Side-chain replacements in a nanobody against an ArsR/SmtB repressor

The starting design is a 124-residue nanobody, modelled against a mostly helical surface of an ArsR/SmtB family metalloregulatory transcription factor from Actinomycetota.

Target sequence: MSTSSTALADEGEVGHTTDADPDIAEATVRLFGDPLRAKIVRLLADEQMCTCHLVEETGARQSTISHHLRILRESGFVAAEPHGRYTYYRLRPEALNTLIAAIAGMAVQAQRAQTLRRPCT

Starting nanobody: EVQLLESGGGEVQPGGSLRLSCAASGFTFSNANMSWYRQAPGKQREWVSTIVYNGFTTYAESVKGRFTISRDNAKNTLYLQMSSLRAEDTAVYYCARPSLSVSGGILVYGVDVWGQGTLVTVKP

Predicted complex (target, then binder):
Amino acid sequence: MSTSSTALADEGEVGHTTDADPDIAEATVRLFGDPLRAKIVRLLADEQMCTCHLVEETGARQSTISHHLRILRESGFVAAEPHGRYTYYRLRPEALNTLIAAIAGMAVQAQRAQTLRRPCT
Amino acid sequence: EVQLLESGGGEVQPGGSLRLSCAASGFTFSNANMSWYRQAPGKQREWVSTIVYNGFTTYAESVKGRFTISRDNAKNTLYLQMSSLRAEDTAVYYCARPSLSVSGGILVYGVDVWGQGTLVTVKP
């Protein structure tokens, strides 16, 4: 392996700022870790709902529900679909499945790493 | 330039089989997750299957057990083997490179590259 910590590291960890170095695990926790947003996600996993259904089920203010739905829509994990005069929200299984695949990849890496240990100096 | 080019579409009888191919260029294919999507007339584009760079696969419930996604990294090619085809499988099938990224601290799922699509028609 001709790779050193200098030149080739530029491909995977180029010294360009931390804002260019995404951390999927941290961002996942940030997206799903808010208690109200997590409850919204669990509710949408069971059926599609409009904002008023989510207000009823959570007890939160409509403006708060709308805020969390905007975050979820912008993430690509929730879709908004018109149905009559109401907008219904649904959880997107394809986004969740892609996240599952990313986590599964990390599990494979961890399994390979069971025989790898950096010496302490 | 990143490109995805599908082929293998056509007409087939119910219960029949087809194999779709997607030739990829302009990126390191072996490092990418790859997906198939489809769009039936008058409907929204829907996810069909994803294969992760390490070979892990997932499927939409509507195709599980009938469709198999696979990849050949030496040929930079993604495949979809379709069997037990039904009328509701009639659609334009798209090769896609899905992405998870972080934008402004927010996890974002999307597709950053689409192919042009290949038509599959299952005759009634």

None of these binders was made or assayed; structures and binding effects alike are predictions. Numbering is sequential along each chain and follows no antibody scheme.

The binder's CDR3 loop supplies most of the interface. Its Leu100, Val102 and Leu107 cover a largely hydrophobic target patch including Ile24, Ala27, Leu31, Phe77 and Leu99. Its Tyr109 lies against target Phe77, Arg92, Glu94, Ala95 and Thr98 and forms a backbone-to-backbone hydrogen bond with Ser75. Each design is built from the best so far, called the parent.

Design 1. Is p.Leu100Ser + p.Tyr109His a gain-of-affinity change? Prediction: No, it reduces affinity. Binder Leu100 normally rests on target Ile24, Phe77, Thr98 and Leu99. The variant cannot be placed reliably, but both replacements are smaller and more polar, which probably leaves hydrophobic surface uncovered.

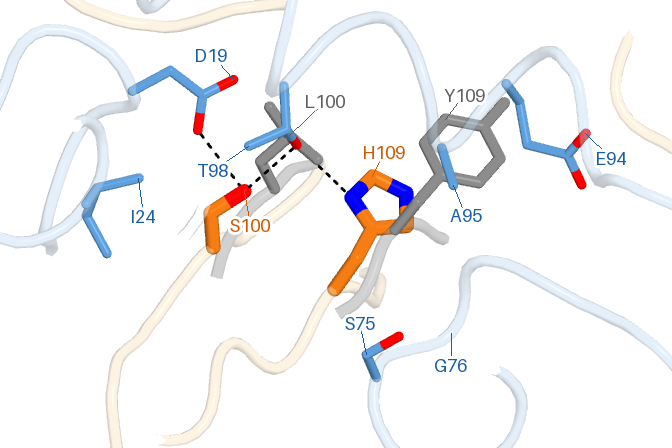
Replacements p.Leu100Ser + p.Tyr109His near target Ile24, Ser75 and Thr98, with old side chains gray, new ones orange and target residues blue. Dashes in these pictures mark polar contacts in a single prediction; the text counts only contacts that most of the models share.

Design 2. Is p.Val52Trp + p.Ser101Glu + p.Gly105Pro + p.Tyr109Ser going to bind the target worse? Prediction: Yes, worse. No dependable pose emerges. Serine lacks the ring of binder Tyr109, and proline may distort the backbone where binder Gly105 hydrogen-bonds to target Arg30, but the blame cannot be apportioned.

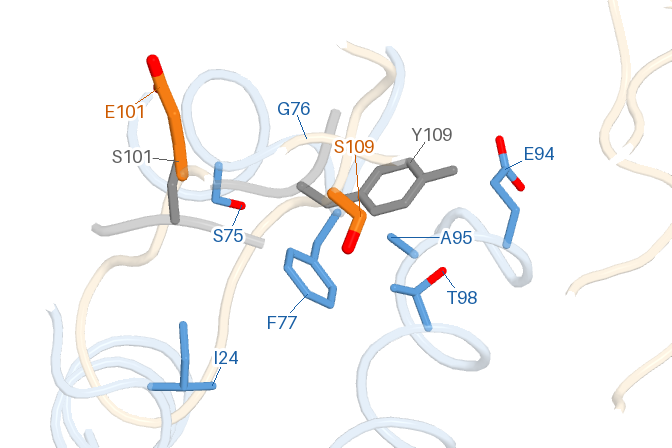
Replacements p.Ser101Glu + p.Tyr109Ser, overlaid on the parent's pose, near target Ile24, Phe77 and Thr98.

Design 3. Is p.Ser101Gly + p.Tyr109Asn a stronger or weaker binder than the parent? Prediction: Weaker. Binder Ser101 only grazes target Ile24, so losing the well-packed tyrosine seems the likelier cause, although glycine could also loosen the loop. The new contacts are uncertain.

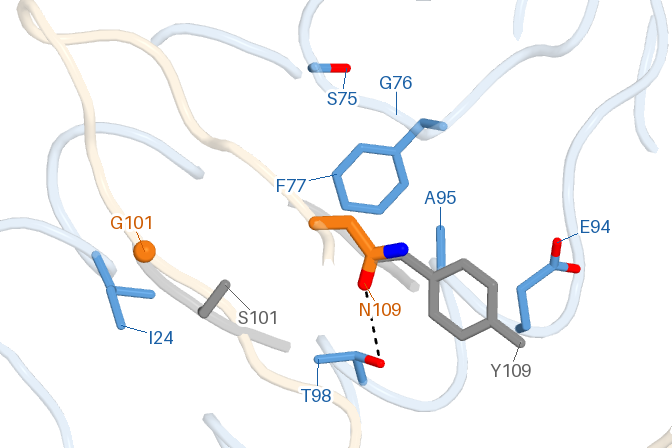
Replacements p.Ser101Gly + p.Tyr109Asn near target Ile24, Ser75 and Phe77.

Design 4. Does p.Leu100Met + p.Tyr109Gln gain affinity? Prediction: No, affinity falls. Methionine stays hydrophobic, but it differs from leucine in shape, and glutamine offers target Phe77 no aromatic partner. Without a trustworthy pose, either could be responsible.

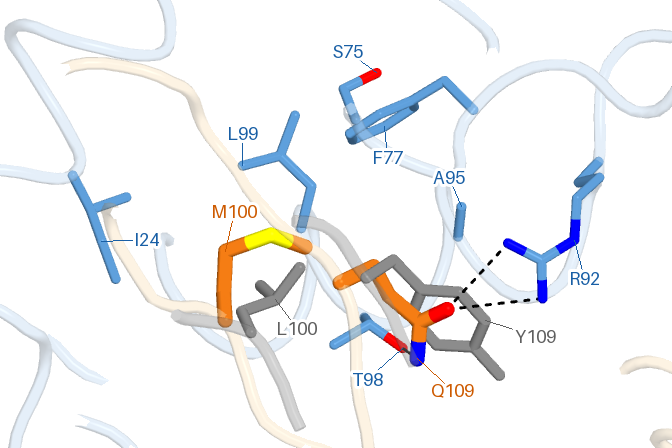
Replacements p.Leu100Met + p.Tyr109Gln near target Phe77, Thr98 and Leu99.

Design 5. Is p.Asn31Arg + p.Val52Leu going to bind worse? Prediction: No, far better, and it becomes the parent. Binder position 31 has no lasting contact before or after, while Leu52, like valine, rests on target Ala101. The pose shifts: binder Leu107 reaches target Leu99, and binder Gly105 loses its bond to target Arg30. The longer leucine may seat the nanobody better, though neither replacement is tested alone.

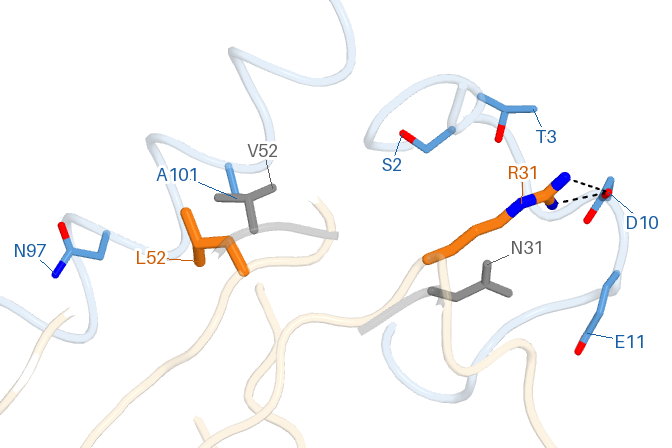
Replacements p.Asn31Arg + p.Val52Leu with target Asp10, Glu11, Asn97 and Ala101.

Design 6. Is p.Phe56Ser + p.Thr58His + p.Pro98Thr + p.Tyr109Thr stronger or weaker than the parent? Prediction: Weaker. Binder His58 still touches target Asn97 but lacks threonine's hydrogen bond. Binder Thr109 keeps the bond to target Ser75 and adds one to Thr98, yet no longer reaches Arg92 or Glu94. As the pose moves, binder Leu100 leaves target Phe77 and binder Leu107 leaves target Leu99. New hydrogen bonding apparently fails to repay these losses.

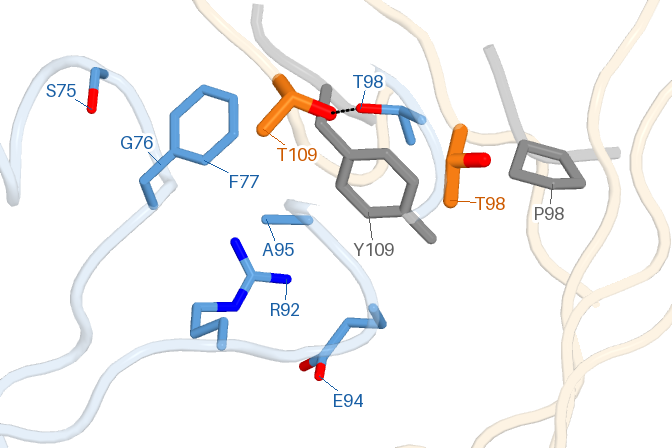
Replacements p.Pro98Thr + p.Tyr109Thr near target Arg92, Glu94 and Thr98.

Design 7. Is p.Phe27Tyr + p.Tyr53Leu a gain-of-affinity change? Prediction: No, it lowers affinity. Binder position 27 stays off the interface. Binder Tyr53 lies on target Ala101 and hydrogen-bonds to the backbone of target Gly105, whereas leucine does neither. That loss may matter, as may the accompanying shift that separates binder Leu107 from target Leu99.

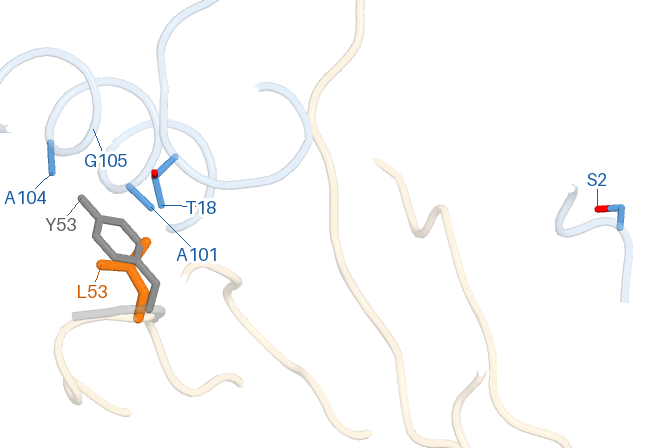
Replacement p.Tyr53Leu near target Ala101, Ala104 and Gly105.

Design 8. Will p.Arg31Glu + p.Tyr109Leu bind worse? Prediction: Yes, far worse. No convincing complex forms. Leucine is hydrophobic but probably a poor stand-in for the flat ring. The charge reversal at binder position 31 may contribute too, although the arginine has no stable target partner.

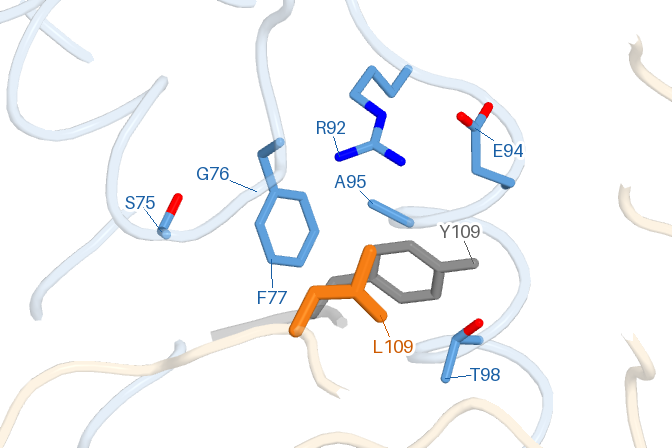
Replacement p.Tyr109Leu near target Phe77, Arg92 and Glu94.

Design 9. Is p.Thr28His + p.Leu52Val + p.Val102His + p.Tyr109Leu a stronger or weaker binder? Prediction: Much weaker. The pose is unresolved. Besides removing the ring and shortening binder residue 52, this design puts a bulkier, polar histidine where binder Val102 meets target Asp23 and Ala27, possibly crowding that helix.

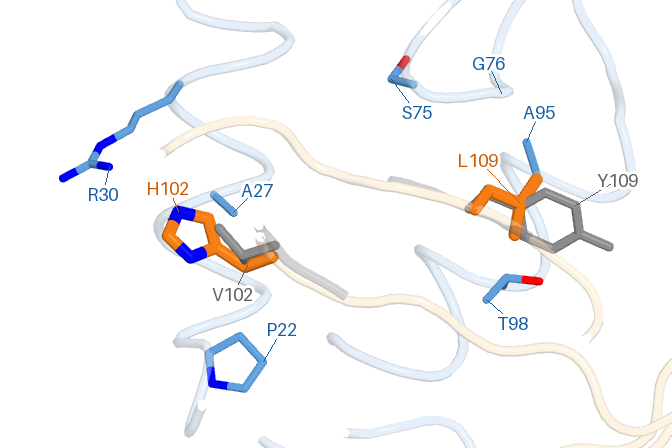
Replacements p.Val102His + p.Tyr109Leu near target Ala27, Ser75 and Thr98.

Design 10. Does p.Arg31Ser + p.Thr58Ser + p.Ile106Leu + p.Tyr109Phe gain affinity? Prediction: Yes, affinity improves, and all four replacements carry forward. Binder Phe109 keeps tyrosine's contacts, suggesting that the ring matters more than the hydroxyl, and Ser58 retains the hydrogen bond to target Asn97. Binder Ser31 brushes target residues 13–15, and binder Leu106 brushes target Leu31 and Ile71. Such small differences do not clearly explain the gain.

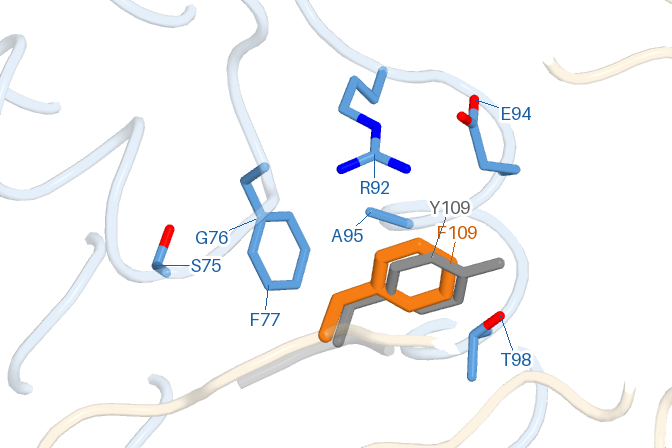
Replacement p.Tyr109Phe near target Phe77, Arg92 and Thr98.

Design 11. Is p.Ser31Lys + p.Leu52Ser going to bind worse? Prediction: No, about equally, so the parent stays. Binder Lys31 finds no steady partner, and Ser52 only skims target Ala101. Binder Tyr53 and Leu100 also lose some packing, perhaps offset by Ser58 settling against target Asn97. Leucine at 52 thus appears dispensable in this background.

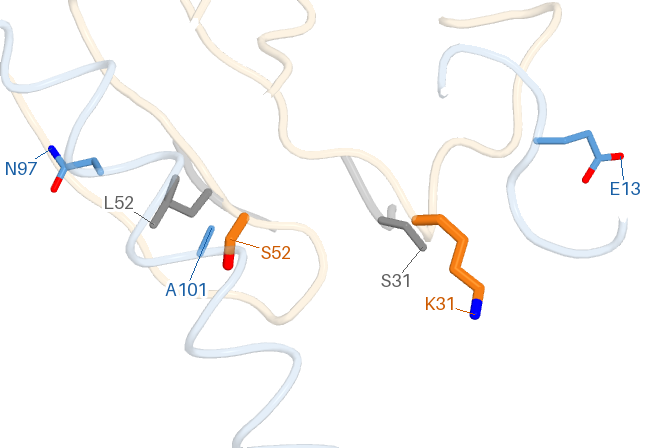
Replacements p.Ser31Lys + p.Leu52Ser near target Glu13, Asn97 and Ala101.

Design 12. Is p.Val102Tyr + p.Phe109Asn stronger or weaker than the parent? Prediction: Far weaker. Tyrosine may be too large for the spot binder Val102 occupies against target Pro22 and Ala27, while asparagine removes the ring beside target Phe77. No reliable pose is available to check either idea.

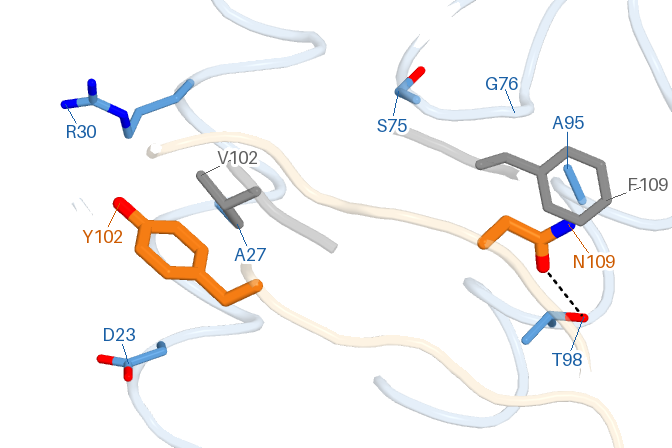
Replacements p.Val102Tyr + p.Phe109Asn near target Ala27, Ser75 and Thr98.

Design 13. Is p.Thr50His + p.Phe109Tyr a gain-of-affinity change? Prediction: Yes, affinity improves, making this the parent. Binder Thr50 hardly reaches target Glu94, whereas His50 lies against Glu94 and Asn97 and hydrogen-bonds to the latter. Binder Tyr53 gains a bond to the backbone of target Ala101, although binder Ser58 loses its bond to Asn97 and binder Trp47 leaves target Pro93. Contacts at 109 are unchanged, so histidine is the likelier, though unproven, contributor.

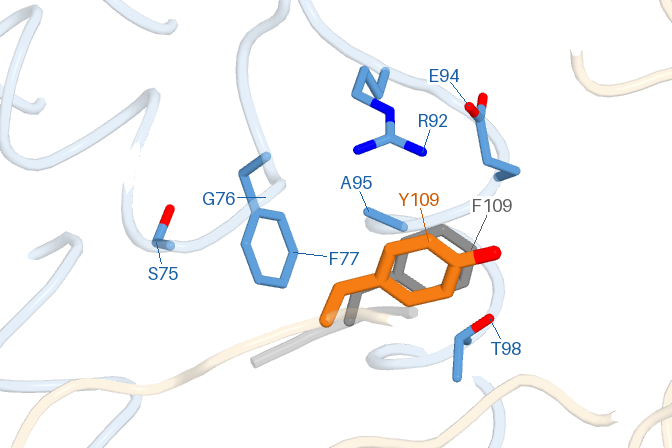
Replacement p.Phe109Tyr near target Phe77, Glu94 and Thr98.

Design 14. Will p.Pro98Gly + p.Leu100Ile + p.Tyr109Phe + p.Val111Ala bind worse? Prediction: Yes, much worse. The binder cannot be positioned with confidence. Phenylalanine is tolerated in design 10, which points toward the other replacements. Beta-branched isoleucine may fit poorly on target Thr98 and Leu99, and binder Pro98 and Val111, though without steady target contacts, may support the loop's shape.

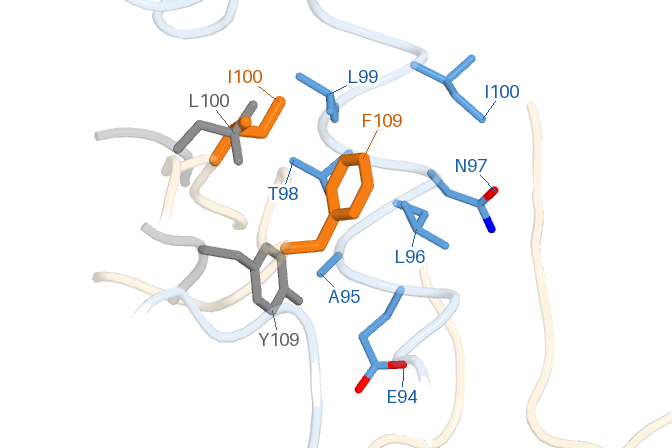
Replacements p.Leu100Ile + p.Tyr109Phe, overlaid on the parent's pose, near target Ala95, Thr98 and Leu99.

Design 15. Is p.Tyr53Leu + p.Gly105His a stronger or weaker binder? Prediction: Neither, it is about on par with the parent, which is kept. Binder Leu53 gives up tyrosine's bonds to the target backbone, and in the shifted pose binder His50 loses its bond to target Asn97. However, binder His105 now leans on target Arg30, and binder Asn54 on target Ala101, which may compensate.

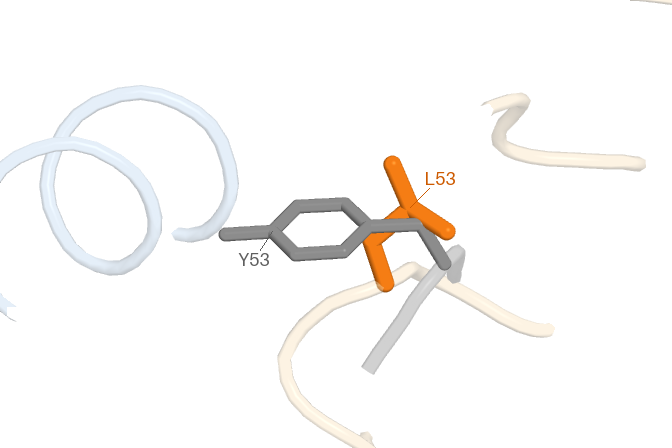
Replacement p.Tyr53Leu, with the parent overlaid on the new pose and no target residue close enough to draw.

Design 16. Does p.Met34Tyr + p.Leu52Val + p.Leu100Ile + p.Tyr109Pro gain affinity? Prediction: No, affinity drops sharply. Proline at 109 removes both the aromatic ring and the backbone amide hydrogen, plausibly disturbing the pairing with target Ser75. With three other replacements and no settled pose, the cause remains open.

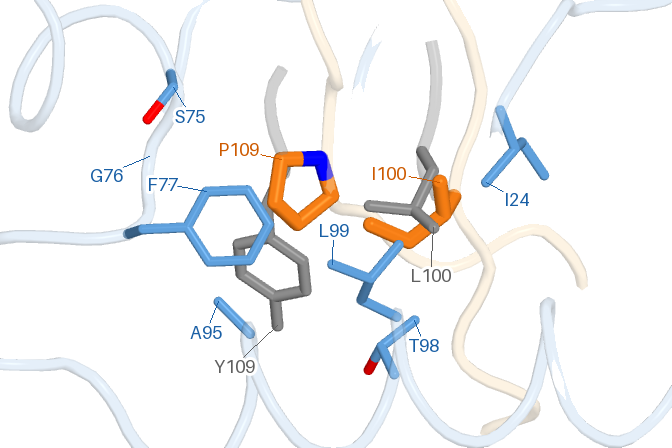
Replacements p.Leu100Ile + p.Tyr109Pro near target Ser75, Phe77 and Leu99.

Design 17. Is p.Leu107Asn + p.Val108Tyr going to bind worse? Prediction: Yes, far worse. Binder Leu107 nestles among target Ile24, Ala27, Thr28, Leu31, Phe77 and Leu99, where burying a polar amide is probably costly. Binder Val108 only grazes target Glu74 and Ser75, but tyrosine's bulk could also interfere. The variant's placement is uncertain.

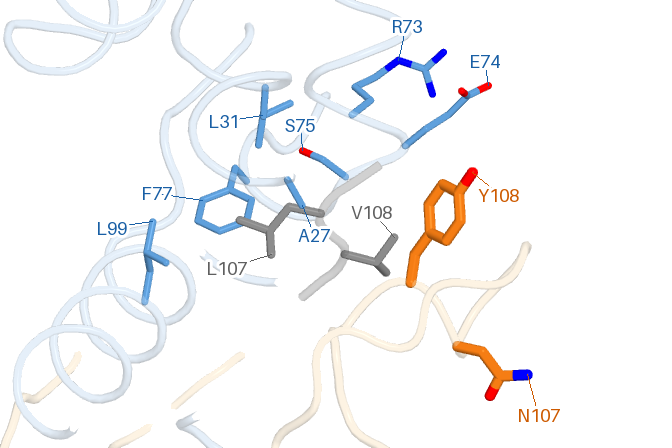
Replacements p.Leu107Asn + p.Val108Tyr, overlaid on the parent's pose, near target Leu31, Glu74 and Phe77.

The best overall is design 13, which differs from the start by p.Asn31Ser + p.Thr50His + p.Val52Leu + p.Thr58Ser + p.Ile106Leu. It is predicted to bind far better than the start, with moderate confidence in the modelled interface.

Final sequence: EVQLLESGGGEVQPGGSLRLSCAASGFTFSSANMSWYRQAPGKQREWVSHILYNGFTSYAESVKGRFTISRDNAKNTLYLQMSSLRAEDTAVYYCARPSLSVSGGLLVYGVDVWGQGTLVTVKP

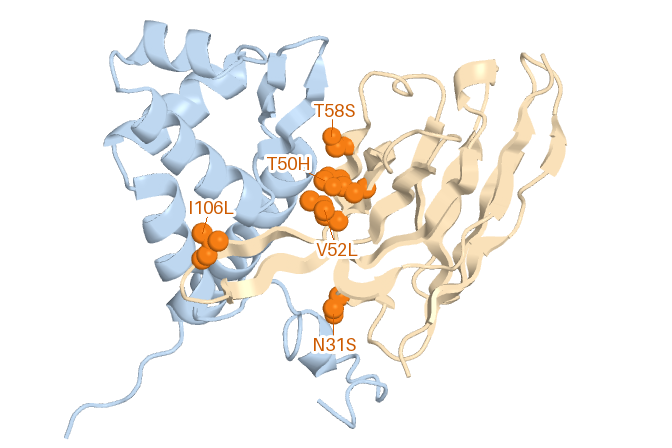
The final complex, with the target pale blue, the binder pale orange and side chains that differ from the start as orange spheres.

What, then, does this target want? The predictions favor a hydrophobic CDR3, with Leu107 in the patch around target Leu31 and Phe77, Leu100 on target Thr98 and Leu99, and a compact Val102 against target Ala27. At binder position 109 they favor tyrosine or phenylalanine, with the backbone paired to target Ser75. Every design with another residue there fares worse, though always alongside other replacements.

In CDR2, the favored arrangement has His50, Leu52 and Tyr53 supplying packing and hydrogen bonds along the target helix from Glu94 to Gly105, with framework Trp47 also on Glu94. Positions 52 and 53 seem more forgiving when other contacts compensate. The predictions argue against combinations that remove the ring at 109, put polar side chains at 100 or 107, add bulk at 102, or risk reshaping the CDR3 backbone with new glycines or prolines.